Substitutions in a nanobody modelled against a bacterial TetR-type protein

Target, a bacterial HTH TetR-type domain-containing protein: MGRPSRAPQRRAELVAVARRAVVERGVLNLRLRDIAEGAGMSSGSVLYYFPTLVDLLQEVQREAVERFCADREQAASARSDPRARLLAMIRSGLPSGPEDELCVLLYELGTIARRDPAYAARHIALFERQVRIYAGILEAGVATGVFELTAEALTVARNLVTLEDGYGLHLTLAVPVMDTGTAESLILSYARTATRCDLEELS

Starting binder, a 116-residue nanobody (VHH): QVQLQESGGGLVQAGGSLRLSCAASGNVDAILFMGWYRQAPGKEREFVAGIIGDSTLYADSVKGRFTISRDNAKNTVYLQMNSLKPEDTAVYYCAAQGDNGIFGYWGQGTQVTVSS

A model of the two together, with the target as the first chain:
Amino acid sequence: MGRPSRAPQRRAELVAVARRAVVERGVLNLRLRDIAEGAGMSSGSVLYYFPTLVDLLQEVQREAVERFCADREQAASARSDPRARLLAMIRSGLPSGPEDELCVLLYELGTIARRDPAYAARHIALFERQVRIYAGILEAGVATGVFELTAEALTVARNLVTLEDGYGLHLTLAVPVMDTGTAESLILSYARTATRCDLEELS
Amino acid sequence: QVQLQESGGGLVQAGGSLRLSCAASGNVDAILFMGWYRQAPGKEREFVAGIIGDSTLYADSVKGRFTISRDNAKNTVYLQMNSLKPEDTAVYYCAAQGDNGIFGYWGQGTQVTVSS
Repeated sequence: MGRPSRAPQRRAELVAVARRAVVERGVLNLRLRDIAEGAGMSSGSVLYYFPTLVDLLQEVQREAVERFCADREQAASARSDPRARLLAMIRSGLPSGPEDELCVLLYELGTIARRDPAYAARHIALFERQVRIYAGILEAGVATGVFELTAEALTVARNLVTLEDGYGLHLTLAVPVMDTGTAESLILSYARTATRCDLEELS
Repeated sequence: QVQLQESGGGLVQAGGSLRLSCAASGNVDAILFMGWYRQAPGKEREFVAGIIGDSTLYADSVKGRFTISRDNAKNTVYLQMNSLKPEDTAVYYCAAQGDNGIFGYWGQGTQVTVSS
């Protein structure tokens, strides 16, 4: 057993520096020395803690995914009514605007998934986690008689996550005709049709 | 693109020595750092030793026993492992990282087994 170390603290500092660097510079322009300078370390010291920049960014991705999911789960769990829970999920799934730091991180880091199986696996897990939250809400609504689904619960849930992802992309890229309110209204329109529920009393 | 090929692993008795080699090919001019990491079954991968520029770095657990060196003409990094212990048993991976770009490069790994 070696002596106690500051490795957890040092790793957390590097993750924080890397998170800011991704938001400010994007993944394509990121350099090892930028991380080292931001953390007050040599480049060799950075690599002591994280063998490659991709390994460091894996921790940034993990934190972003967990924060995104935890915030949404908390918002939905604050309600017991399946209709209110569905509304809370939909509202929590969209960026607040093009400058929403968490969504910028998720989309920038998503480009890595094409070339790195670990990033791809985490993206798949994020997708499936969101689908299961929606499916649980939808199934509870069916069981209590408030929803009549037009398709299988998993199908409706996958469509809802897909709509969030698509509108979230357009919001993050600042497509002019798409703002958060418009995206929310369009997702709600699908949700009302798919559940045969007006959802209006909860707005 | 960079390819890394490790060699030199094997079975050795405690107290013995092995020398690992990692030869880099492809776009080797992009490489800034080369080093060794190891992973024992059920454990996370950990840093062993590395070279960046003229500087060397060692994990505390291997200082004084392991020596890393580089042959720039062959684009090859060596890890001389002396006074081996059963705790050194692991798959040893060569890794490389450039200053630009986020993707590093990894070899396939070579098994080192130290029997008591």

The site on the target combines helical residues (V27, L32, R33, S43, G44, L47–Y49, L53–D55, L57, Q58, I112, R115 and R122) with loop residues (L30, R31, P51, T52 and D116). Numbering is sequential along each chain and follows no antibody scheme. All structures, and all judgements of whether binding rises, falls or holds, are computed rather than measured. Every substitution is in the binder and is made on the current lead, initially the starting sequence.

(1) L57K + D99E + N100T alters one CDR2 and two CDR3 positions. The starting binder cannot be placed reliably on the target, so the original residues have no assignable contacts. Once these substitutions are introduced, the predicted interaction strengthens, and the variant becomes the current lead. Binder K57 rests on target Y48 and hydrogen-bonds to its backbone, despite lying near the like-charged target R11. Binder E99 packs against target L32, pairs with it backbone to backbone, and hydrogen-bonds to target S43 and the R33 backbone. It also forms a salt bridge with R33, while binder T100 only grazes target R31. The longer reach of glutamate may help anchor CDR3, but the gain cannot be assigned to any one substitution.

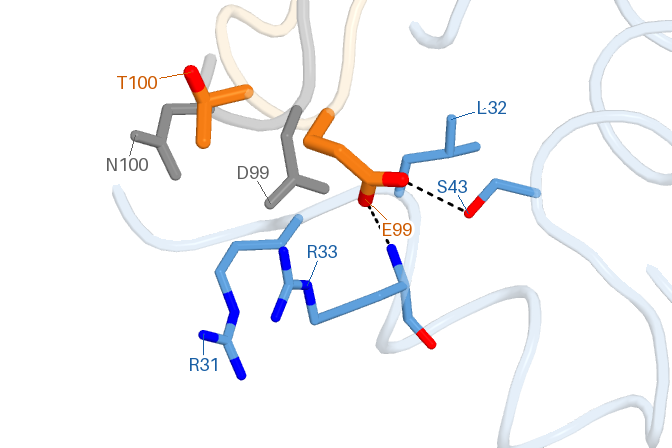
D99E + N100T beside target R31, L32, R33 and S43, with old side chains in gray, new ones in orange and target residues in blue. Here and below, any dashes link polar atoms that lie close in one sampled model; the text counts only contacts that most of the models share.

(2) G98D places an acidic side chain at a CDR3 glycine that just brushes target L32. Applied to the current lead, it is predicted to disfavor binding strongly. No reliable pose remains. The loop may need the flexibility of glycine here, or may lack room for a side chain.

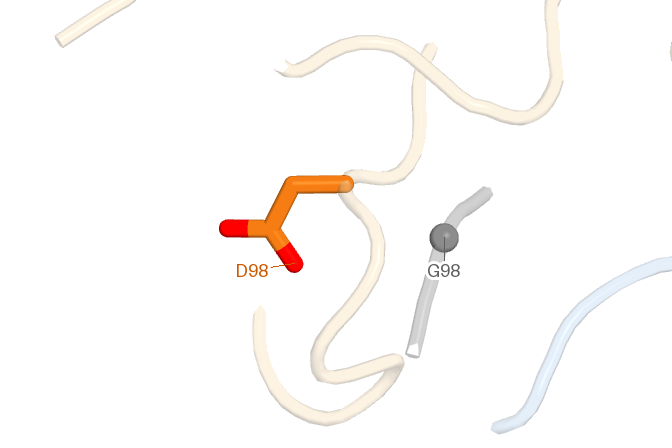
G98D, with no target residue near enough to be drawn.

(3) F103W enlarges a CDR3 aromatic residue that packs against target I112 and R115. Next to the current lead, this variant is predicted to bind the target worse. The model no longer settles on a dependable arrangement, possibly because the indole is too bulky for the space the phenyl ring occupies.

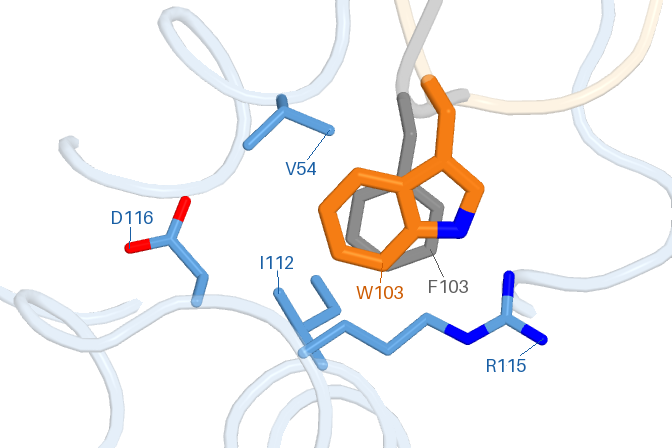
F103W with target V54, I112, R115 and D116.

(4) I52L + Q97Y + E99Y changes three contacting residues. Binder I52, in CDR2, lies against target G44 and L47. Binder Q97, in CDR3, packs on target L47, T52 and L53 and hydrogen-bonds to the L53 backbone, while E99 engages target L32, R33 and S43. With these substitutions in place, the modelled interaction weakens sharply, and the pose becomes indeterminate. Two large rings replacing flexible polar side chains could disrupt the hydrogen bonding of CDR3, although the individual effects are not separated.

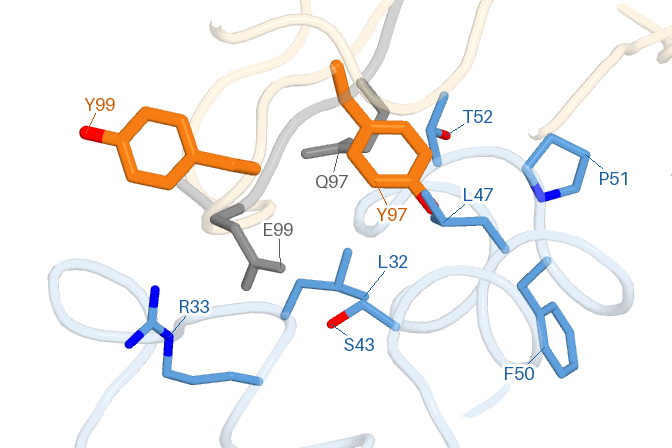
Q97Y + E99Y, with the variant laid onto the earlier design's pose, near target L32, R33, S43, L47, P51 and T52.

(5) K57E reverses the charge of the CDR2 residue that contacts target Y48 and sits near target R11. On the current lead, it disfavors predicted binding. E57 still leans on Y48 but lacks the backbone hydrogen bond, and the pose shifts. Binder Y37 trades its hydrogen bond to target D55 for one to the target L47 backbone, and binder F47 and I52 gain packing on target Y48 and S43, respectively. Binder L32 leaves target L47, and binder F33 leaves target P51. Lysine can donate a hydrogen bond to a backbone carbonyl whereas glutamate cannot, which may matter more than relieving repulsion from R11.

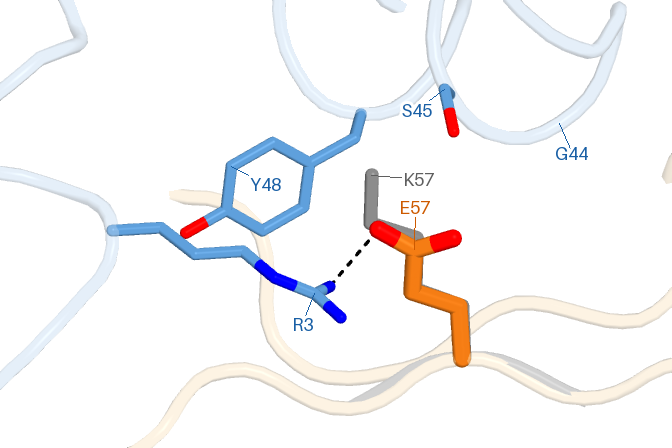
K57E, with the old binder laid onto the new pose, beside target R3, G44, S45 and Y48.

(6) F103L puts a smaller, branched side chain in place of the ring that lies on target I112 and R115. Compared with the current lead, the variant is expected to bind better, and it is carried forward. L103 keeps both partners and adds target V54. Elsewhere, binder F33 gains packing on target T52, while binder E99 loses its packing on target L32 and binder I102 its backbone hydrogen bond with V54. Together with F103W, this suggests a confined, largely nonpolar space that leucine fits better than a ring.

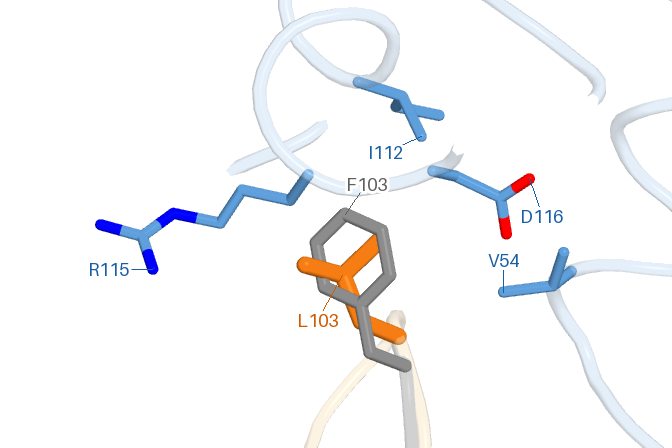
F103L with target V54, I112, R115 and D116.

(7) G98R introduces a long, basic side chain at the glycine that lightly touches target L32. Once it is introduced, the computed interaction weakens greatly, and the binder has no well-defined placement. Since aspartate and arginine have the same effect, a requirement for glycine's small size or backbone freedom is a likelier explanation than the sign of the charge.

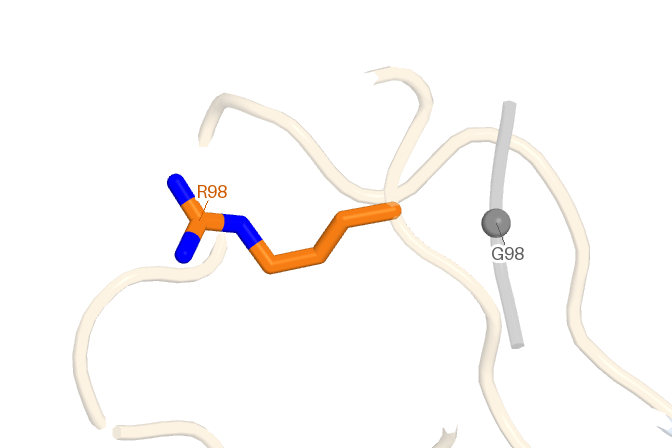
G98R, with no target residue within drawing range.

(8) G101D replaces another CDR3 glycine, one with no persistent target contact. Applied to the current lead, it is predicted to favor binding strongly, and the variant becomes the new lead. D101 makes no steady contact either, and the only change is that binder E99 again packs on target L32. The contacts do not account for so large a gain. Aspartate might restrict the loop to a useful shape, or complement the target's arginines at a distance.

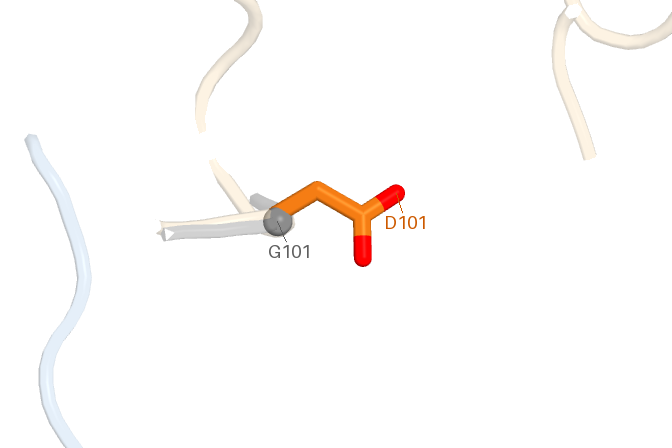
G101D, with no target residue close enough to appear.

(9) F33S + T100P + L103Q involves CDR1 and CDR3. Binder F33 packs on target P51 and T52, T100 skims target L30 and R31, and L103 lies against target V54, I112 and R115. Next to the current lead, this variant is predicted to bind much worse. S33 hydrogen-bonds to the P51 backbone in place of the ring's packing, and P100 and Q103 make only glancing contact with R31 and V54, respectively. Binder E99 also loses its hydrogen bonds to the target L32 and R33 backbone. Lost hydrophobic packing and a loop constrained by proline are both plausible causes.

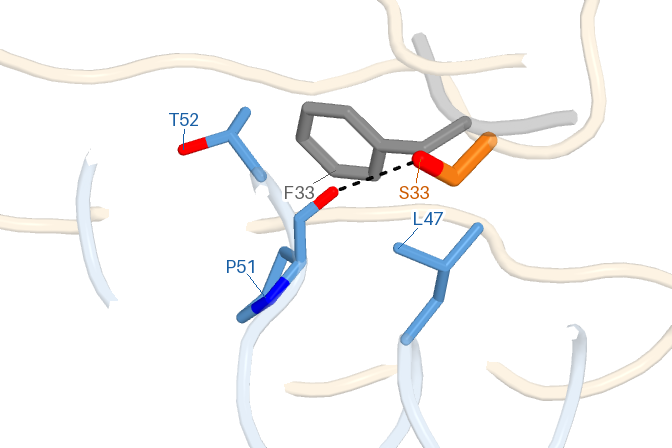
F33S beside target L47, P51 and T52.

(10) M34I exchanges a CDR1 residue that has no lasting contact with the target. After this substitution, the predicted interaction persists essentially unaltered, and the current lead keeps M34. I34 likewise stays clear of the target. The side chain probably points into the nanobody core, where either hydrophobic residue may serve.

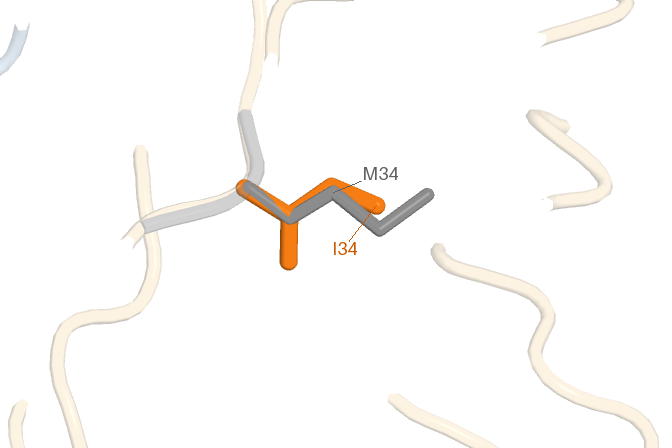
M34I, with no target residue near enough to be shown.

(11) I52Y + Q97M + T100Y acts on binder I52, which packs on target G44 and L47, on Q97, which contacts target L47, T52 and L53, and on T100, at the fringe of target L30 and R31. Applied to the current lead, the combination heavily disfavors modelled binding. No trustworthy pose is obtained. Methionine lacks the hydrogen-bonding amide of glutamine, and either tyrosine could crowd the interface, but no single cause can be identified.

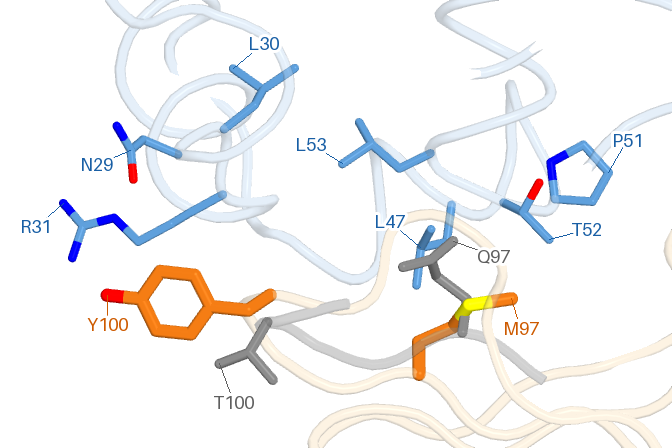
Q97M + T100Y among target L30, R31, L47, P51, T52 and L53.

(12) I102R puts a charge at a CDR3 position that packs against target L30, L53 and L57. Relative to the current lead, the variant is expected to bind worse. R102 leaves these leucines to lie along target L28 and hydrogen-bond to its backbone. Binder E99 is also rearranged, losing target L32, packing on target S43 and bonding to target R33 through its own backbone. The new contacts apparently do not repay the loss of a hydrophobic side chain in the leucine cluster.

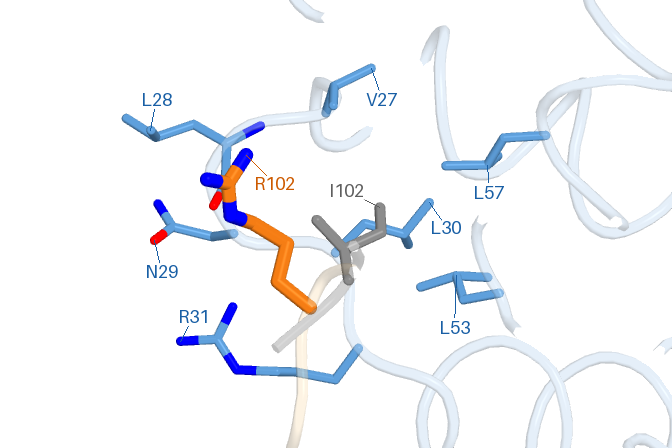
I102R with target V27, L28, L30, L53 and L57.

(13) E99Y, on its own, replaces the glutamate that packs on target L32 and R33 and hydrogen-bonds to their backbone and to target S43. Once it is introduced, the predicted interaction weakens markedly. Y99 merely packs on S43, as binder L32 now also does, and the hydrogen bonds of position 99 are gone. A rigid, neutral ring seems unable to stand in for a flexible carboxylate here, and this substitution alone could account for the result of variant 4.

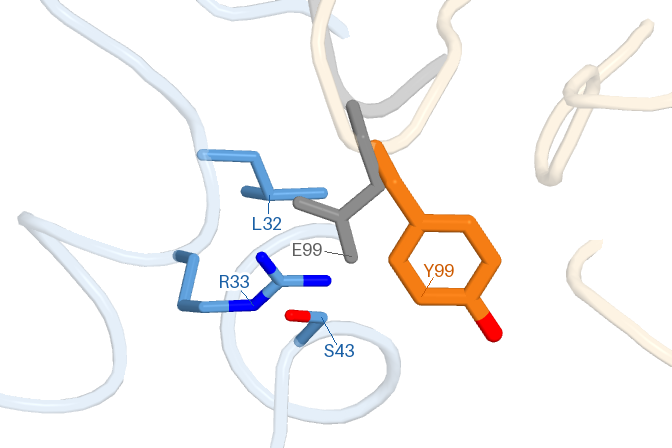
E99Y beside target L32, R33 and S43.

(14) F33Y adds a hydroxyl to the CDR1 ring that rests on target P51 and T52. On the current lead, it is computed to disfavor binding strongly. Y33 retains both partners and also reaches target L47, so the contacts do not explain the loss. One possibility is that the hydroxyl becomes buried without a hydrogen-bonding partner.

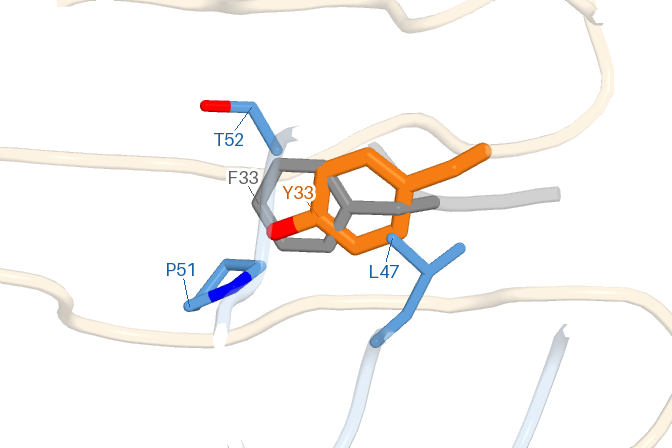
F33Y with target L47, P51 and T52.

(15) F33W + I52S + I102L touches all three CDRs. Binder F33 contacts target P51 and T52, I52 contacts target G44 and L47, and I102 contacts target L30, L53 and L57. Next to the current lead, this variant is predicted to bind far worse. W33 keeps the same partners, L102 exchanges target L30 for V27, and S52 has no stable contact. Binder E99 also stops packing on target L32. The lost packing at position 52 is the most visible deficit, but the larger ring and the reshaped residue 102 may also contribute.

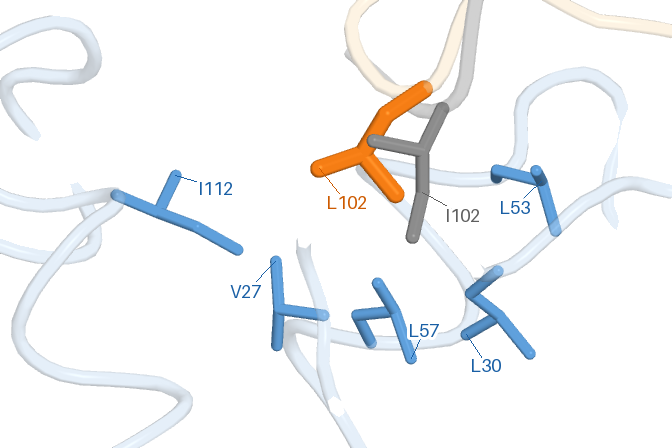
I102L among target V27, L30, L53, L57 and I112.

The best design overall is variant 8, which carries L57K + D99E + N100T + G101D + F103L. It is predicted to bind far better than the starting nanobody, with moderate confidence in the modelled interface.

Final binder: QVQLQESGGGLVQAGGSLRLSCAASGNVDAILFMGWYRQAPGKEREFVAGIIGDSTKYADSVKGRFTISRDNAKNTVYLQMNSLKPEDTAVYYCAAQGETDILGYWGQGTQVTVSS

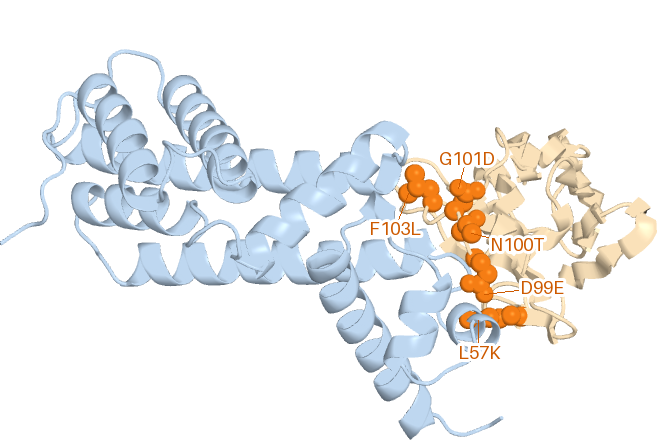
The whole final complex, with the target in pale blue, the binder in pale orange and side chains that differ from the start as orange spheres.

The predictions favor an interface carried largely by CDR3, with polar side chains at binder positions 97 and 99 and aliphatic ones at 102 and 103. Q97 hydrogen-bonds to the target L53 backbone, and E99 to target S43 and the backbone of L32 and R33, although its early salt bridge is absent from the final model. I102 fills the cluster of target L30, L53 and L57, and L103 fits against target V54, I112 and R115. Within this loop, glycine is preferred at 98, and aspartate at 101 despite its lack of direct contact.

Outside CDR3, the models favor phenylalanine at binder position 33, over target P51 and T52, and lysine rather than glutamate at 57, beside target Y48. Binder L32 and I52 pack on target L47, though neither is varied alone. The framework, never varied, also contributes: binder Y37 hydrogen-bonds to target T52 and D55, binder F47 and W106 pack on target P51 and T52, and binder E44 and R45 form salt bridges with target R122 and D116, respectively.

The predictions argue against a charged side chain at binder position 98, tyrosine at 33 or 99, arginine at 102 and tryptophan at 103. They also disfavor every combination tried that replaces I52 or Q97, without showing which substitution is responsible.